A binder for this site on a START domain-containing protein from Gammaproteobacteria had to cover greasy side chains while living with the polar groups around them. The target presented a loop with a tryptophan between two prolines and, beside it, a helix that ran from hydrophobic residues into acidic ones.

Target sequence: MQWFKSITTMSTLLLASLSWSDVGPWELQAQNEDKDIQVFTRTVGDSPLKEFKGVTHIKADTSAFVALLEDSEAATSWMHNVLKFEVSQDVSDTEKVVYIVNKTPWPVTDRDAYTRSVMTADAAGIVTSALSAEPEFKAADDDFIRMPALEGSWKFAPQAEGVVEVTYQVHANPGGSLPDWLVNAIVVETPLNTLENLHDIIHDEKYQGKTYAFIEQAKAPQAIASEESVSEELSEEIASESMSAE

The starting design, a helical minibinder of 65 residues: QDREENYAYSARLFARAFGKMSPEEFEEFLEEVREFFEEQQGEPPDPELLDFFRRAYEKERRKRQ

All structures here were predicted and all outcomes computed from the modelled interface, with nothing measured. Each mutant was made from, and compared with, the best design up to that point, called the baseline.

Q1W was computed to be about neutral, so the starting design remained the baseline. The glutamine at the binder's N-terminus had no consistent partner, whereas tryptophan lay against target K103 and T104 and hydrogen-bonded to the T104 backbone. Binder N6 and Q41 also gained contacts with that loop, yet these additions brought no clear benefit.

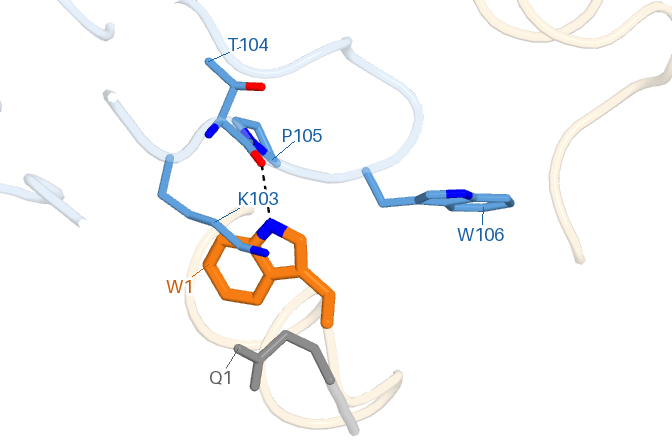
Q1W beside target K103, T104, P105 and W106, with the old side chain gray, the new one orange and target residues blue. Dashes in these pictures mark polar contacts in a single prediction; some don't hold up in repeat predictions, and the text doesn't count them.

A17M+Q41T was expected to be a stronger binder and became the baseline. On helix 1, methionine reached target A185, where alanine had made no lasting contact. On helix 2, threonine rested on target P107, whereas glutamine had only grazed W106. The added nonpolar contact may have outweighed a lost hydrogen bond from binder K20 to the backbone of target Q29, though neither replacement was tested alone.

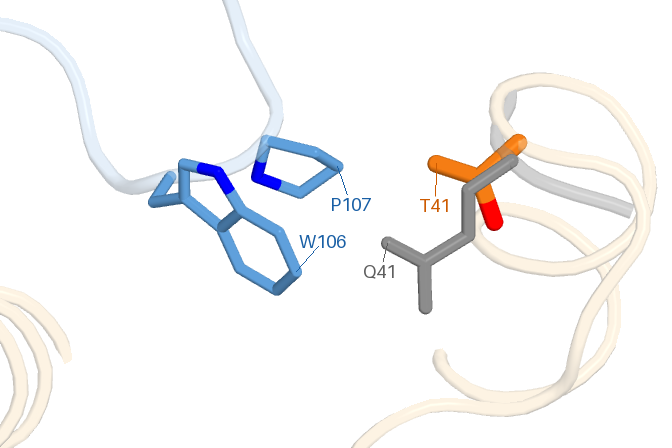
Q41T next to target W106 and P107.

L13F, on helix 1, was computed to be unfavorable and was dropped. Leucine had touched target P105, A185, I186 and E189. Phenylalanine gave up E189 and added N81 and L182, while elsewhere binder T41 left target P107 and binder S10 gained a hydrogen bond to the target W106 backbone. This mixture of gains and losses did not readily explain the result.

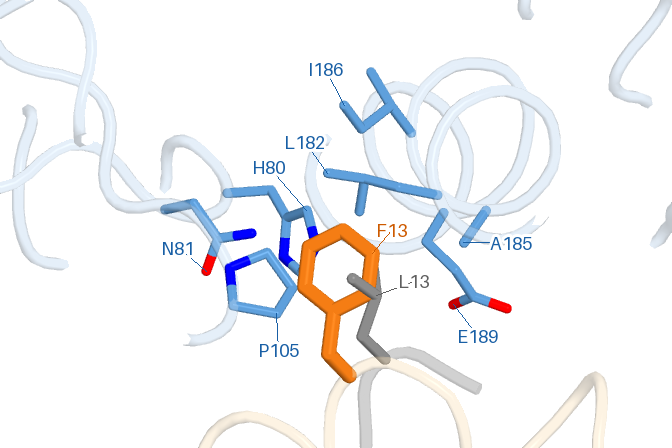
L13F among target N81, P105, L182, A185, I186 and E189.

With Y9F+L13F+M17E+F37V, a weaker binder was expected, and the baseline stood. Binder F9 kept the tyrosine's packing but lost its hydrogen bonds to target N81 and the K103 backbone. Binder F13 traded target I186 and E189 for L182, the glutamate lost methionine's contact with target A185, and the valine held target P107 but not W106. Any of these could have contributed.

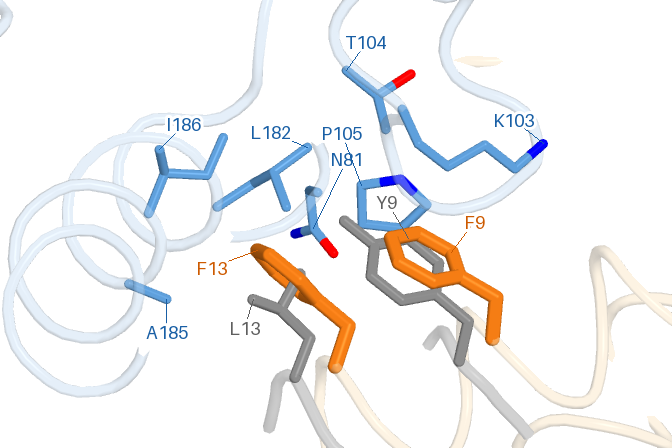
L13F and Y9F with target N81, K103, T104, P105, L182, A185 and I186.

R3K made no appreciable computed difference and was not kept. Neither side chain at this helix 1 position engaged the target consistently, although binder N6 lost its hydrogen bond to target K103.

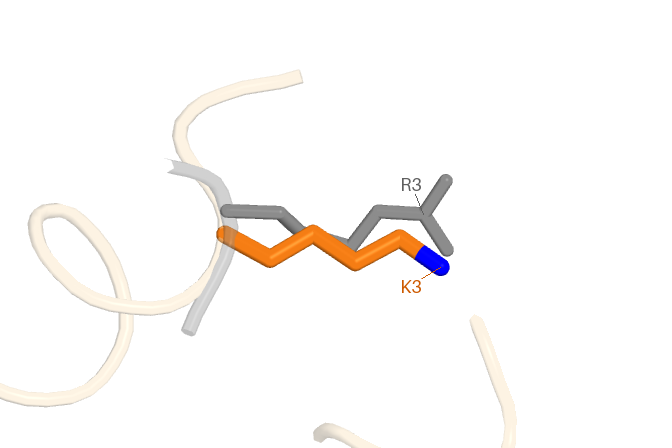
R3K, with the old binder laid onto the new pose and no target residue near enough to draw.

N6Q+Y9N+L13F+F37Y was computed to be unfavorable, leaving the baseline unchanged. Tyrosine at binder position 9 had spanned target N81, K103, T104 and P105, and the shorter asparagine held none of them, a plausible cost. Binder Q6 exchanged a hydrogen bond to target K103 for contact with W106. Binder F13 met target N81, P105 and L182 but left A185, I186 and E189, while binder Y37 kept the old ring's partners.

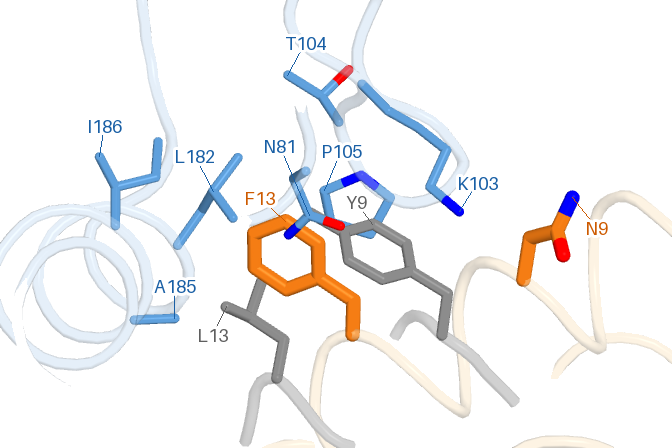
L13F and Y9N near target N81, K103, T104, P105 and L182.

S10D was expected to weaken binding and was set aside. The serine on helix 1 had only brushed target P105, and aspartate pressed more closely against it. Placing a carboxylate against a nonpolar ring may have cost more in lost hydration than the contact returned.

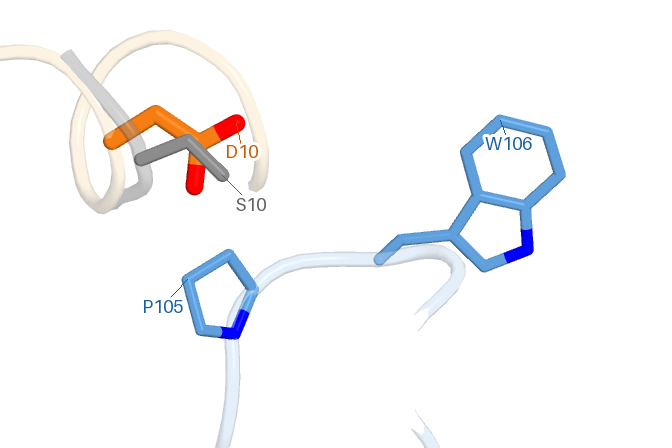
S10D beside target P105 and W106.

For L13V+F29Y, the computed effect was strongly unfavorable, and the baseline was retained. Valine barely reached the target surface that leucine had covered, and binder M17 came away from target A185. On helix 2, tyrosine still lay against target W181, but binder F36 no longer did. The short valine probably left a gap, though its effect could not be separated from the tyrosine's.

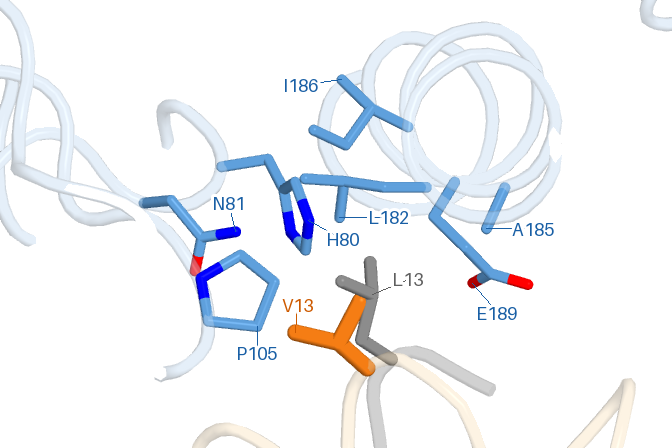
L13V facing target N81, P105, A185, I186 and E189.

N6H+F29Y was expected to be a much weaker binder and was discarded. In the baseline, binder N6 had hydrogen-bonded to target K103 and binder F29 had leaned on target W181. The mutant could not be placed reliably on the target, so its contacts offered no explanation. F29Y had now appeared in two large setbacks, which made it suspect without isolating it.

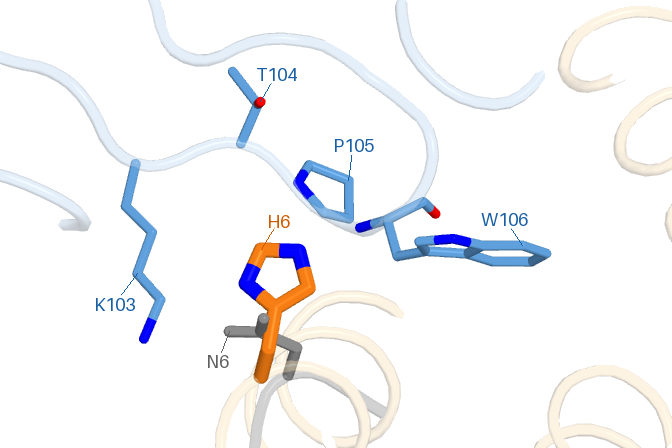
N6H near target K103, T104, P105 and W106.

N6K+Y9F+F37A+L49F was computed to be favorable, and all four replacements entered the baseline. The lysine on helix 1 gave up asparagine's bond to target K103, but lay along W106, hydrogen-bonded to the T104 backbone and formed a salt bridge with D110. Binder F9 kept the ring's packing without the hydrogen bonds. Shrinking binder position 37 to alanine preserved contact with target P107 and released W106, which the new phenylalanine on helix 3 reached as leucine had not.

Binder Y7 also met target W106, and binder S10 settled against target P105 and bonded to the W106 backbone. Together these changes suggested a better enclosure of the target's tryptophan, with no single replacement earning the credit.

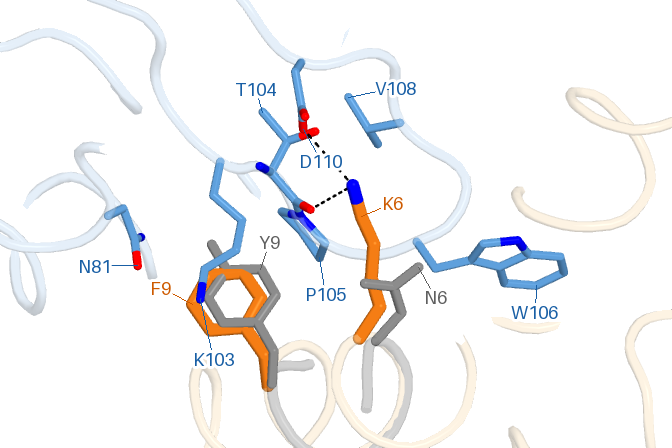
Y9F and N6K with target N81, K103, T104, P105, W106 and D110.

K6I+F49M gave what was expected to be a far weaker binder and was not adopted. Both new side chains still touched target W106, but isoleucine could not reproduce lysine's bonds to target T104 and D110. Binder Q40 and T41 also lost their hold on the target loop, so the damage may have extended beyond the replaced positions.

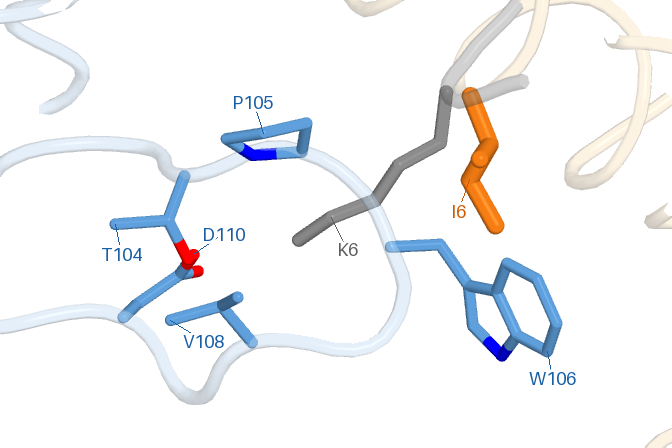
K6I alongside target T104, P105, W106, V108 and D110.

A37V left the expected binding essentially unchanged, and alanine stayed. Valine added target W106 to the existing P107 contact, but binder P45 lost W106 and binder K6 lost its bonds to target T104 and D110. The gain and losses may have cancelled.

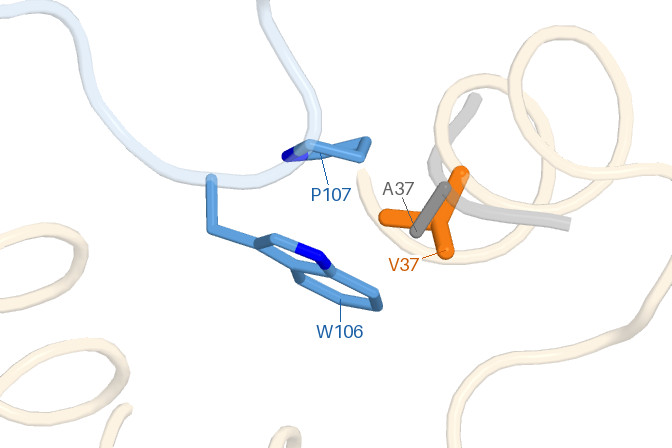
A37V against target W106 and P107.

F14L was computed to be unfavorable, so phenylalanine was kept. Its ring had extended from helix 1 onto target W181, L182 and A185, whereas leucine found no stable partner. The binder shifted, bringing its Y7 and A8 into new contacts with the target loop and pulling its K6 away. The ring therefore seemed to help fix the binder's position.

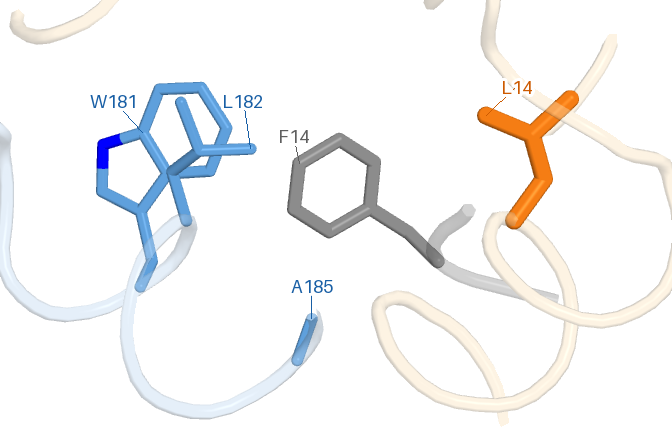
F14L opposite target W181, L182 and A185.

From S10M, weaker binding was expected, and the baseline held. Methionine kept the contact with target P105 but lacked the hydroxyl for serine's hydrogen bond to the W106 backbone, and binder K6 lost its polar contacts. Taken with S10D, this suggested that the position suited a small, uncharged hydrogen-bonding side chain.

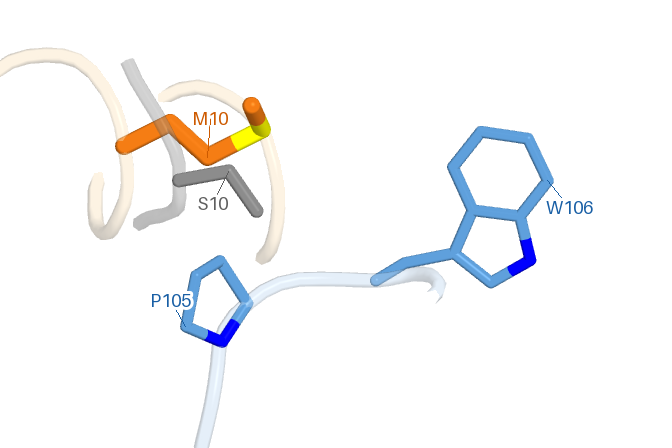
S10M next to target P105 and W106.

L13F, made on the current baseline, was computed to be favorable and was carried forward. Leucine had touched target P105, A185 and E189, while phenylalanine bridged the target's loops at N81 and P105 and its helix at L182, A185 and I186. Binder F14 gained target P105, and binder R16 hydrogen-bonded to target N193. The ring had the same partners when it was unfavorable earlier, so its value apparently depended on the intervening N6K+Y9F+F37A+L49F.

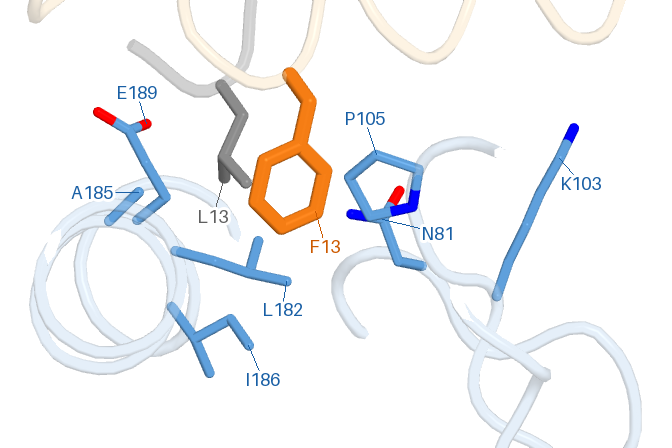
L13F amid target N81, P105, L182, A185, I186 and E189.

F13V was expected to be a much weaker binder and was rejected. Of the ring's target partners, valine kept only P105. Binder F14 also lost target P105, and binder R16 lost its packing against target E189 and its bond to N193. Valine appeared too short to bridge loop and helix, consistent with L13V+F29Y.

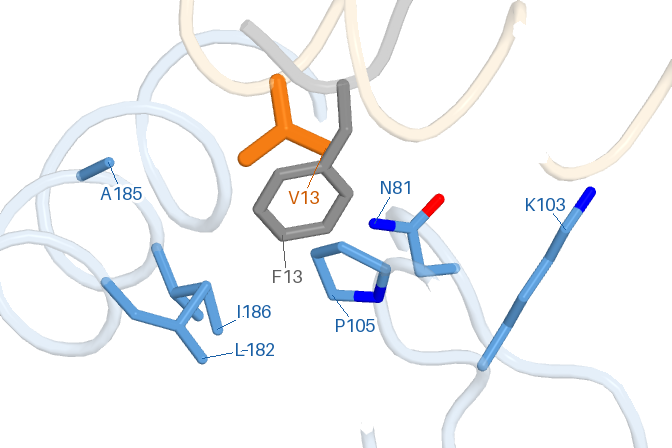
F13V with target N81, P105, L182, A185 and I186.

A37V, now alongside binder F13, was computed to be favorable and joined the baseline. Alanine by this stage touched both target W106 and P107, as did valine, while binder P45 again lost W106. The larger side chain may have fitted more snugly, but the contacts alone did not explain why a previously neutral replacement helped.

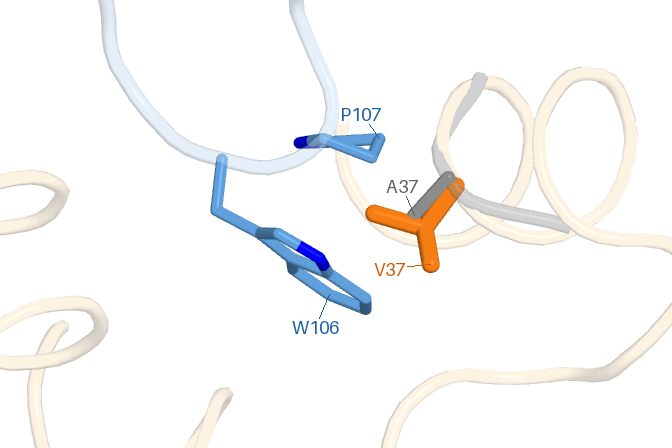
A37V beside target W106 and P107.

K6Q+F13Y was expected to bind about as well as the baseline and was not taken up. Binder K6 by now only rested against target W106, which glutamine also managed. Tyrosine kept target N81, P105 and L182 while losing A185 and I186, at no evident net cost for the pair.

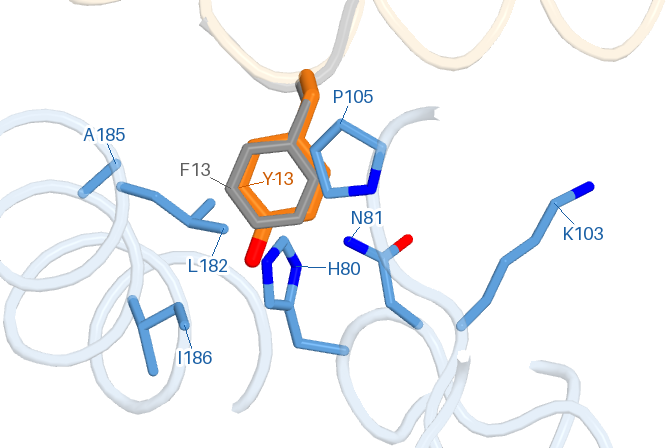
F13Y among target N81, P105, L182, A185 and I186.

The best design overall carried N6K+Y9F+L13F+A17M+F37V+Q41T+L49F. Its interface was predicted with confidence, and it was expected to be a far stronger binder than the starting design.

Final sequence: QDREEKYAFSARFFARMFGKMSPEEFEEFLEEVREFVEEQTGEPPDPEFLDFFRRAYEKERRKRQ

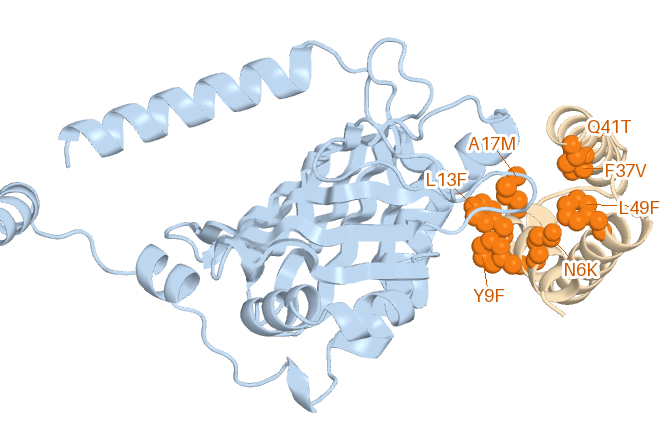
The whole final complex, with the target pale blue, the binder pale orange and side chains that differ from the start as orange spheres.

The predictions favored a binder that joined the target's loop and helix with a largely hydrophobic face. On binder helix 1, that meant aromatic rings at position 9 against target N81 and K103 to P105, at 13 between loop and helix, and at 14 over target W181, L182 and A185. Serine suited binder position 10, where it bonded to the target backbone. Binder M17 extended the nonpolar face, and binder R16 paired with target E189 and E196.

Around target W106 and P107, the favored arrangement combined a long, polar-tipped side chain at binder position 6 with the binder's Y7, V37, Q40, T41 and F49. Binder F29, E32, V33 and F36 covered target W181.

The predictions disfavored valine at binder position 13, leucine at 14, and aspartate or methionine at 10. Y9N, M17E, F29Y, N6H and K6I+F49M also warranted caution, though none of those replacements was tested alone. Extra contacts at the binder's N-terminus earned nothing clear, and the preferred side chains at positions 13 and 37 depended on the rest of the interface.